# Mutating an antibody Fv against an Hpt domain-containing protein

The site posed a problem of mixed chemistry. Its largely helical surface placed acidic and basic side chains beside nonpolar ones and exposed glycines, so a binder had to cover greasy patches without stranding charges away from water. The target was an Hpt domain-containing protein from Coriobacteriia, possibly represented by a single domain.

Target sequence: MDEKDIAILRNANIDYEDITDRFEGNEALYLKLAELFLSDPHMANIKAAFTEGNLGEAERESHALKGVAGNLSLTSLHQLATRMNDLLKAHDEQAATALLPQLDEAYSEAIQALRAVLGK

Starting Fv: VH: EVQLVESGGGLVQPGRSLRLSCTASGFKLKHFYVSWVRQAPGKGLEWVAEIQDEIDDYHTEYAESVKGRFTISRDDSKSIVYLQMNSLRTEDTALYYCTRVFKMQLSGSDEFEGWMGVWGKGTTVTVSS VL: DIQMTQSPSSVSASVGDRVTITCRASQSIYSLLNWYQQKPGKAPKLLIYAASTLHSGVPSRFSGSGSGTDFTLTISSLQPEDFASYFCQQSYSYPYTFGGGTKVEME

All structures and binding effects here were computed, not measured. The prefixes H: and L: mark the binder's heavy and light chains, unprefixed residues belong to the target, and numbering is sequential along each chain. Each step was made from, and compared with, the best design so far, called the template.

## Step 1: H:I55Q

In CDR-H2, H:Ile55 rested against Gly67 and Gly70. With glutamine there, the design was less likely to bind, by the model, and the template stood. H:Gln55 hydrogen-bonded to Arg22 and lay against Gly70 and His78, but left Gly67. Glycines expose the helix backbone, which a nonpolar side chain probably covered better.

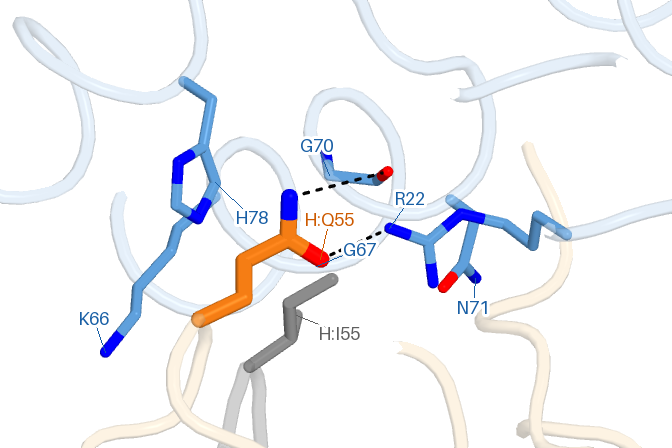
H:I55Q near Arg22, Gly67, Gly70 and His78, with the old side chain gray, the new one orange and target residues blue. Throughout, dashed lines are the polar contacts of just the one model drawn; only those that persist from model to model count as bonds in the text.

## Step 2: H:H31Y

H:His31, in CDR-H1, hydrogen-bonded to Asp18 and Arg22 and leaned on Asp21 and Arg22. The modelled interface improved greatly with tyrosine, and this variant became the template. H:Tyr31 gave up the bond to Arg22, kept the one to Asp18 and packed against all three residues. Its longer side chain apparently covered more of this charged patch while still offering a hydrogen bond.

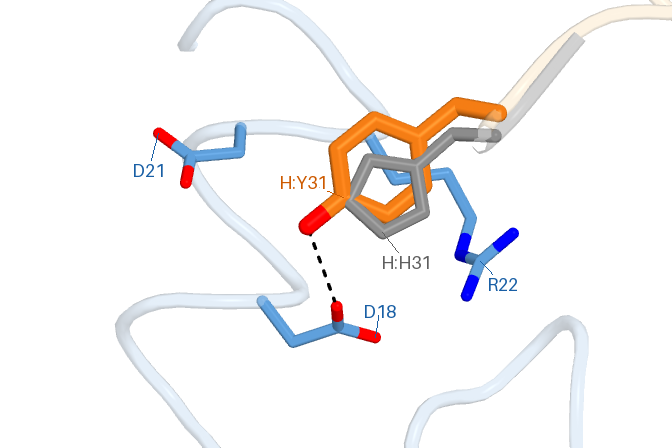
H:H31Y beside Asp18, Asp21 and Arg22.

## Step 3: H:F27L and H:S109N

H:Phe27 in CDR-H1 only grazed Glu24, as H:Ser109 in CDR-H3 did His42. The double mutant was far inferior by the score and was dropped. H:Leu27 still brushed Glu24, H:Asn109 had no lasting partner, and H:Leu106 gained contact with Leu36, while H:Lys28 stopped packing against Asp21. These modest shifts hardly explained so large a loss; either mutation may have disturbed its loop.

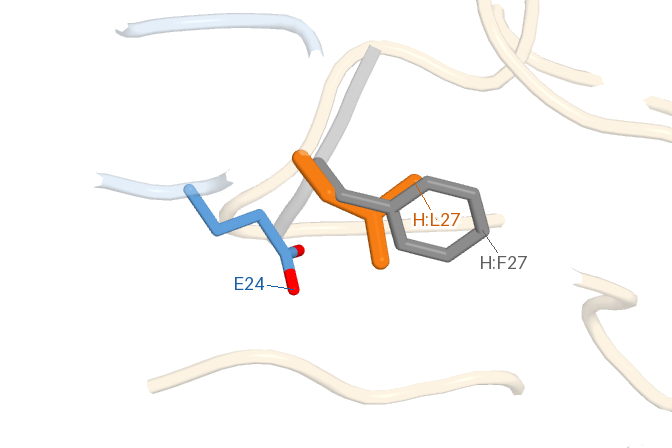
H:F27L with Glu24.

## Step 4: H:Y31R and H:R100E

H:Tyr31 covered Asp18, Asp21 and Arg22, and H:Arg100 in CDR-H3 formed a salt bridge with Glu24. Replacing both gave what was expected to be a much weaker binder, so neither mutation was kept. The Fv could not be placed reliably, leaving its contacts unknown. Charge repulsion was plausible at either position, between H:Glu100 and Glu24 or between H:Arg31 and Arg22.

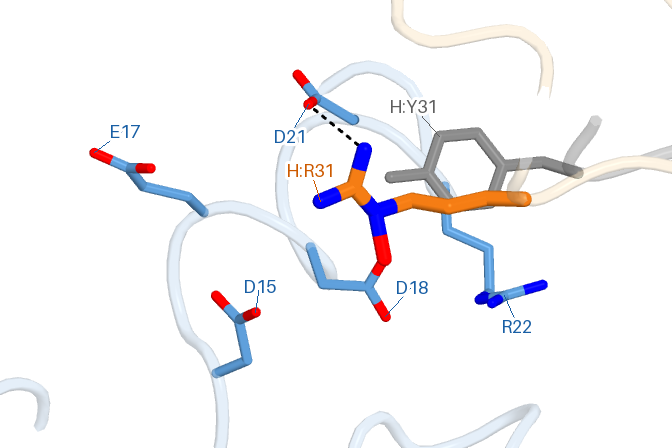
H:Y31R with target residues including Asp18, Asp21 and Arg22.

## Step 5: H:Y31Q

Glutamine replaced H:Tyr31, which lay across Asp18, Asp21 and Arg22. The modelled interface deteriorated sharply, and tyrosine stayed. H:Gln31 preserved the hydrogen bond to Asp18 but packed only against Arg22. H:Lys28 also lost its packing with Asp21, although L:Tyr49 gained a hydrogen bond to Asn26. The bond to Asp18 thus seemed insufficient without the broad surface of the ring.

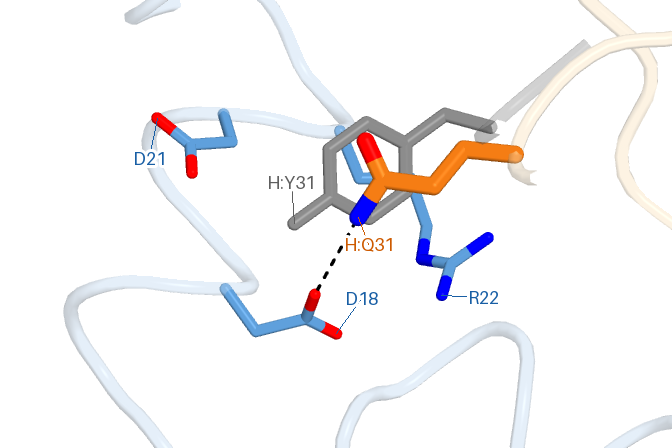
H:Y31Q next to Asp18, Asp21 and Arg22.

## Step 6: H:Y31N

The same tyrosine, with its ring contacts and bond to Asp18, was changed to the shorter amide, asparagine. By the model, this variant was far less likely to bind, and it was set aside. H:Asn31 hydrogen-bonded to Asp18, Asp21 and Arg22, with a backbone bond to Arg22 as well. However, it packed against Arg22 alone, and the salt bridge from H:Lys28 to Asp21 disappeared. Extra hydrogen bonds may have repaid little because these groups already bond well to water.

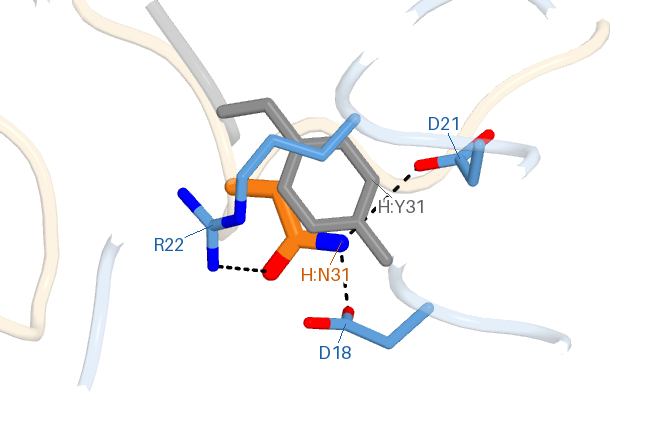
H:Y31N alongside Asp18, Asp21 and Arg22.

## Step 7: H:K28N and H:D57L

H:Lys28 in CDR-H1 lay against Asp21 and paired with its charge, while H:Asp57 in CDR-H2 formed a salt bridge with Lys66. By the score, the variant was greatly inferior, and the template was retained. No dependable binding arrangement emerged. Removing charge pairs from separate loops may have unmoored the Fv, though the share of each mutation was unknown.

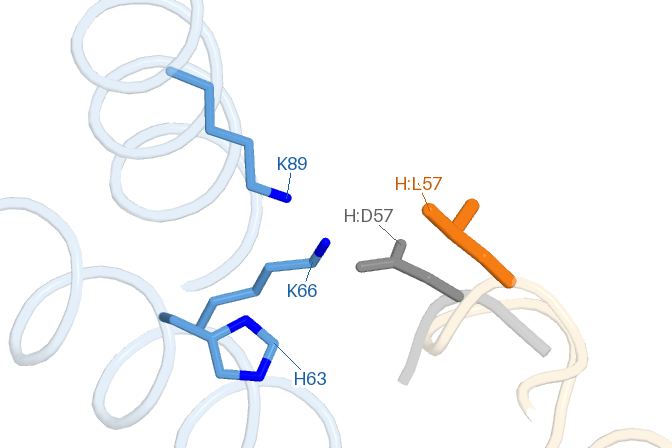
H:D57L with His63, Lys66 and Lys89.

## Step 8: H:S107P

In CDR-H3, H:Ser107 touched Leu36 and hydrogen-bonded to its backbone. Proline left the design about as likely to bind, by the model, so the template did not change. H:Pro107 lost the bond but stayed against Leu36, and H:Gln105 gained contact with Val68. The added packing may have roughly offset the missing bond.

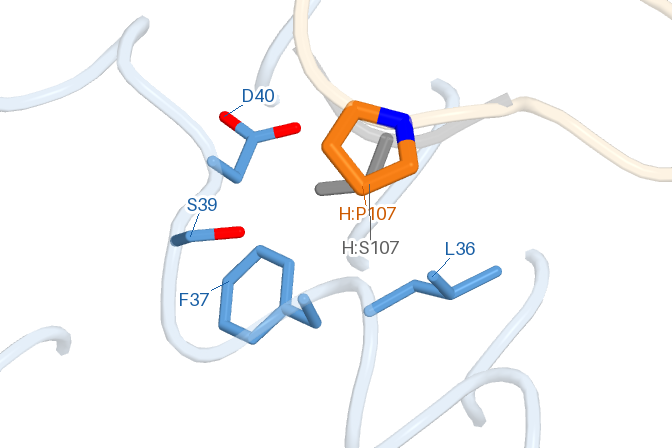
H:S107P near Leu36, Phe37, Ser39 and Asp40.

## Step 9: H:D56Y and H:S107P

H:Asp56 in CDR-H2 skimmed Gly67 and Asn71, and H:Ser107 still held Leu36. With both mutated, the modelled interface improved, and the pair entered the template. H:Tyr56 met His63 and Gly67 and hydrogen-bonded to Asn71, while H:Pro107 settled among Leu33, Leu36, Phe37 and Val68. H:Ile55 also reached Asn71 and His78, and H:Gly108 made a backbone hydrogen bond to Asp40. Since proline alone had been neutral, the gain probably required the change at H:56, by itself or in cooperation with proline.

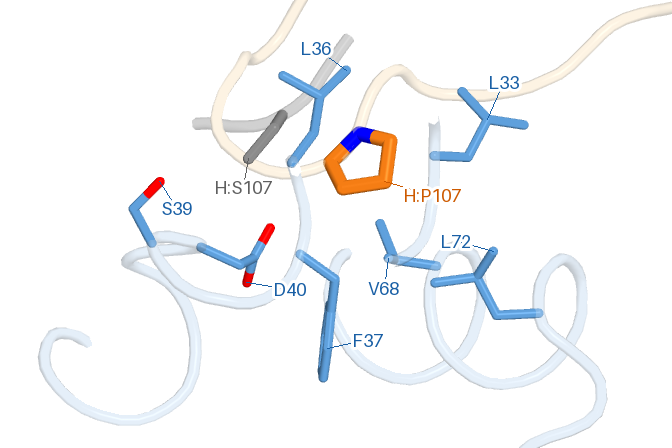
H:S107P among Leu33, Leu36, Phe37, Asp40 and Val68.

## Step 10: H:Y31R and H:D57Y

H:Tyr31 spanned Asp18, Asp21 and Arg22, and H:Asp57 was paired with Lys66. The resulting Fv was expected to be a far weaker binder and was discarded. H:Arg31 packed against both aspartates, with a salt bridge to Asp18 and a backbone hydrogen bond to Arg22. H:Tyr57 hydrogen-bonded to Asp86, and H:Asp53 paired with Arg22. Against these gains, the Lys66 bridge vanished, H:Ile55 left Gly67 and Asn71, and H:Tyr56 lost its bond to Asn71. The missing ring at H:31, the loosened CDR-H2, or both could have been responsible.

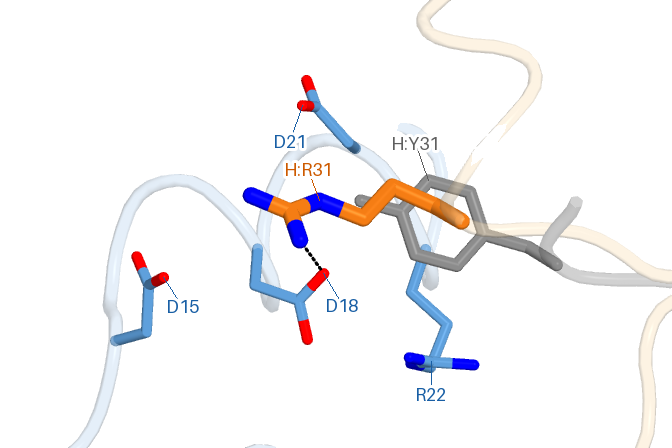
H:Y31R beside Asp15, Asp18, Asp21 and Arg22.

## Step 11: H:Y56Q and H:M104V

H:Tyr56 engaged His63, Gly67 and Asn71, while H:Met104 in CDR-H3 lay against Phe23, Leu33 and Asn71. The double mutant was superior by the score and became the template. H:Gln56 only brushed His63 and Gly67, and H:Val104 kept Leu33 and Asn71 but not Phe23. H:Ile55 lost contact with Asn71, which gained a backbone hydrogen bond from H:Gln105. With packing reduced, the contacts gave no clear explanation; smaller side chains perhaps let the loops sit with less strain.

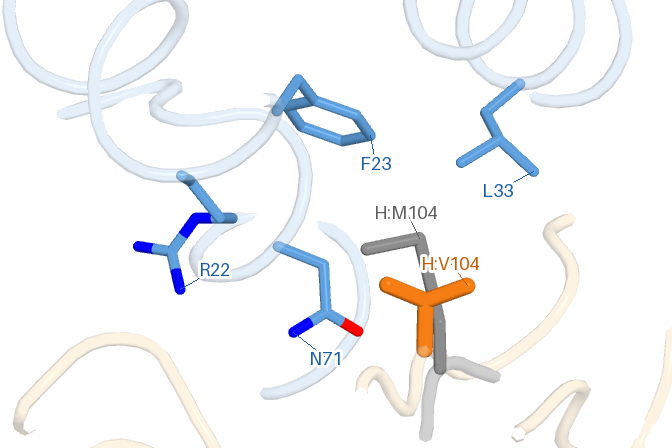
H:M104V with Arg22, Phe23, Leu33 and Asn71.

## Step 12: H:Q56Y and L:S91D

H:Gln56 had only glancing contact with His63 and Gly67, and L:Ser91 in CDR-L3 had no regular target partner. The modelled interface neither improved nor deteriorated appreciably, and the template stood. H:Tyr56 regained Gly67 and its hydrogen bond to Asn71, H:Gln105 lost its own bond to Asn71, and L:Asp91 remained unengaged. One bond to Asn71 may simply have replaced another. This hinted that valine had mattered in the preceding step, although the light-chain mutation prevented a clean comparison.

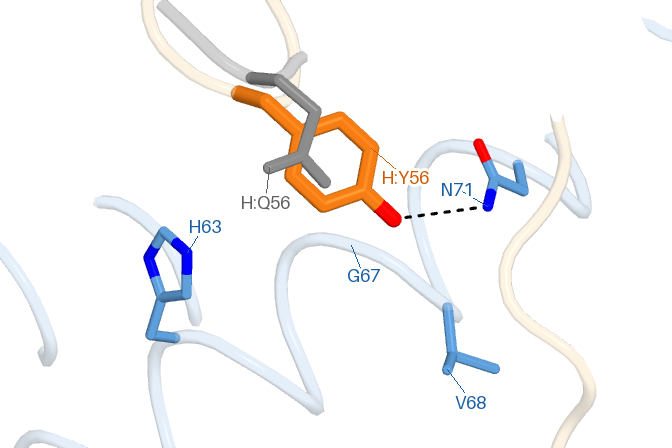
H:Q56Y near His63, Gly67, Val68 and Asn71.

## Step 13: H:E113L

H:Glu113, in CDR-H3, made no persistent contact with the target. Leucine made the design more likely to bind, by the model, and was carried forward. H:Leu113 just reached Leu29, while H:Val104 lost its packing with Leu33. The contacts did not account for the gain, but removing a charge near a nonpolar surface may have lowered the cost of displacing water.

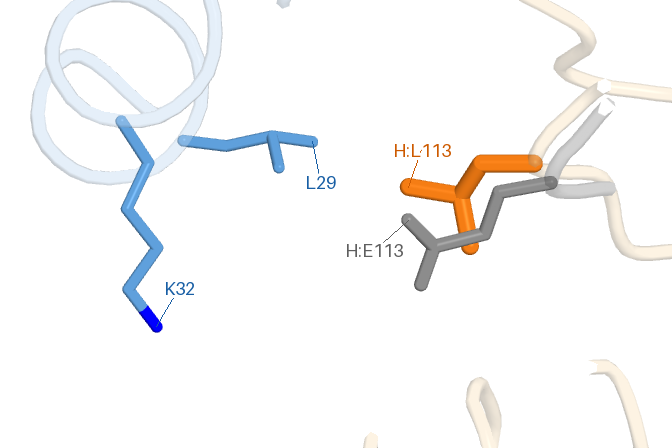
H:E113L with Leu29 and Lys32.

## Step 14: H:Q105I and H:L106V

Within CDR-H3, H:Gln105 rested on Val68 and made a backbone hydrogen bond to Asn71, while H:Leu106 grazed Leu33. The variant was expected to bind about as strongly as the template and was not adopted. H:Ile105 kept both interactions and added Gly67, and H:Val106 lightly touched Leu36. A backbone bond needs no particular side chain, which may explain the tolerance.

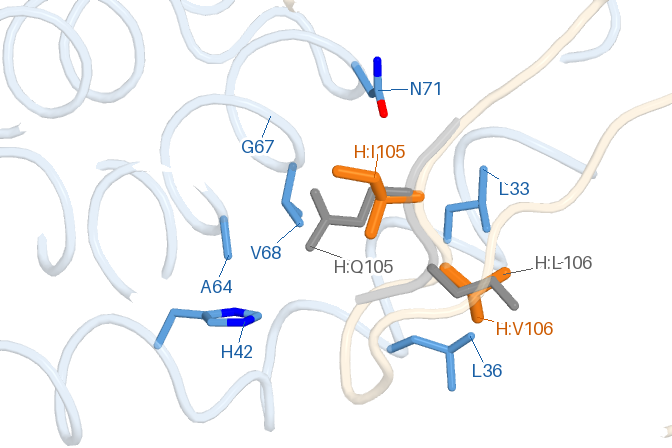
H:Q105I and H:L106V with Leu33, Leu36, Gly67, Val68 and Asn71.

## Step 15: H:K28R and H:F102Y

H:Lys28 both packed and paired with Asp21, and H:Phe102 in CDR-H3 sat against Phe23 and Leu29. The modelled interface deteriorated severely, so both original residues stayed. H:Arg28 retained the salt bridge without the packing, and H:Tyr102 held Leu29 but lost Phe23, although H:Val104 regained Leu33. A hydroxyl may have suited that nonpolar patch poorly, or the bulkier arginine may have fitted less closely; the two were not separated.

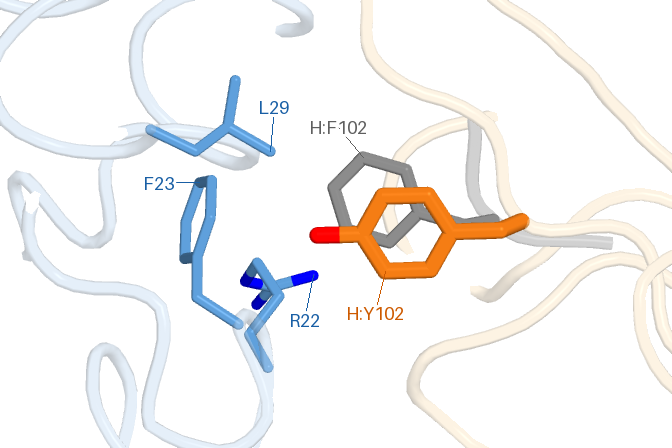
H:F102Y beside Arg22, Phe23 and Leu29.

## Step 16: H:Y31W and H:Q105L

H:Tyr31 covered its charged patch and hydrogen-bonded to Asp18, while H:Gln105 contacted Val68 and Asn71. This pair of mutations was inferior by the score and was not kept. H:Trp31 still covered Asp18, Asp21 and Arg22 but lacked the hydrogen bond. H:Leu105 kept Val68 and the backbone bond to Asn71 and added Ala64. Elsewhere, H:Asp53 paired with Arg22 and H:Ile55 left His78. The lost bond to Asp18 was a plausible cause, though leucine could have contributed.

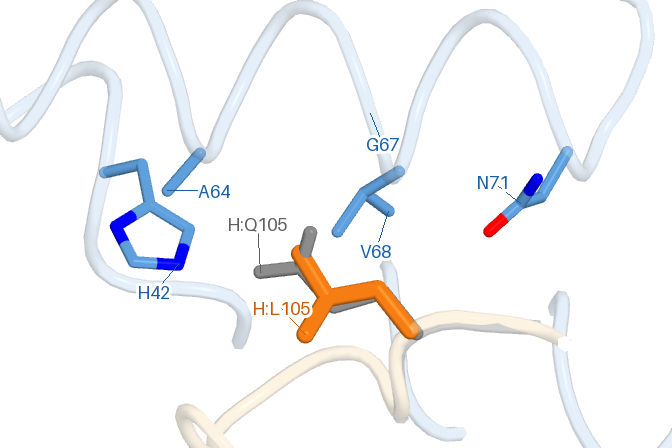
H:Q105L near Ala64, Gly67, Val68 and Asn71.

## The final design and what the target favored

The best design was the template from step 13. It differed from the start by H:H31Y, H:D56Q, H:M104V, H:S107P and H:E113L, was expected to be a much stronger binder, and had a confidently predicted interface.

Final Fv: VH: EVQLVESGGGLVQPGRSLRLSCTASGFKLKYFYVSWVRQAPGKGLEWVAEIQDEIQDYHTEYAESVKGRFTISRDDSKSIVYLQMNSLRTEDTALYYCTRVFKVQLPGSDEFLGWMGVWGKGTTVTVSS VL: DIQMTQSPSSVSASVGDRVTITCRASQSIYSLLNWYQQKPGKAPKLLIYAASTLHSGVPSRFSGSGSGTDFTLTISSLQPEDFASYFCQQSYSYPYTFGGGTKVEME

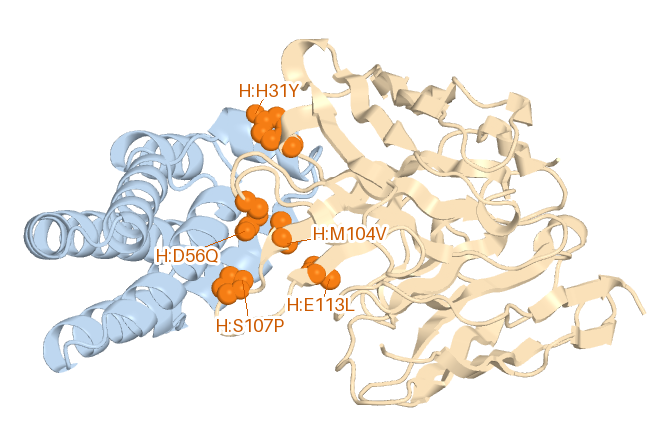
The whole final complex, with the target pale blue, the binder pale orange and side chains that differ from the start as orange spheres.

The predictions favored an interface carried by the heavy chain. The clearest preference was for tyrosine at H:31, whose ring spanned Asp18, Asp21 and Arg22 while the residue hydrogen-bonded to Asp18. Complementary charges held several points: H:Lys28 with Asp21, H:Arg100 with Glu24, where H:Phe32 also packed, and H:Asp57 with Lys66 and Lys89.

On the uncharged surfaces, the favored design placed H:Ile55 over Gly67 and Gly70, H:Phe102 against Phe23 and Leu29, and H:Pro107 among Leu33, Leu36, Phe37 and Val68. Compact H:Val104 met Asn71, and backbone hydrogen bonds linked H:Gln105 to Asn71 and H:Gly108 to Asp40. Leucine was preferred to glutamate at H:113, while H:56 appeared to accept glutamine or tyrosine, and H:105 glutamine or isoleucine.

The predictions argued against histidine or an amide at H:31 and against glutamine at H:55. Every variant that neutralized or reversed a charge at H:28, H:57 or H:100 fared much worse, as did those replacing H:Phe27 or H:Phe102, although each carried a second mutation. Above all, they disfavored trading close packing at H:31 for extra polar bonds.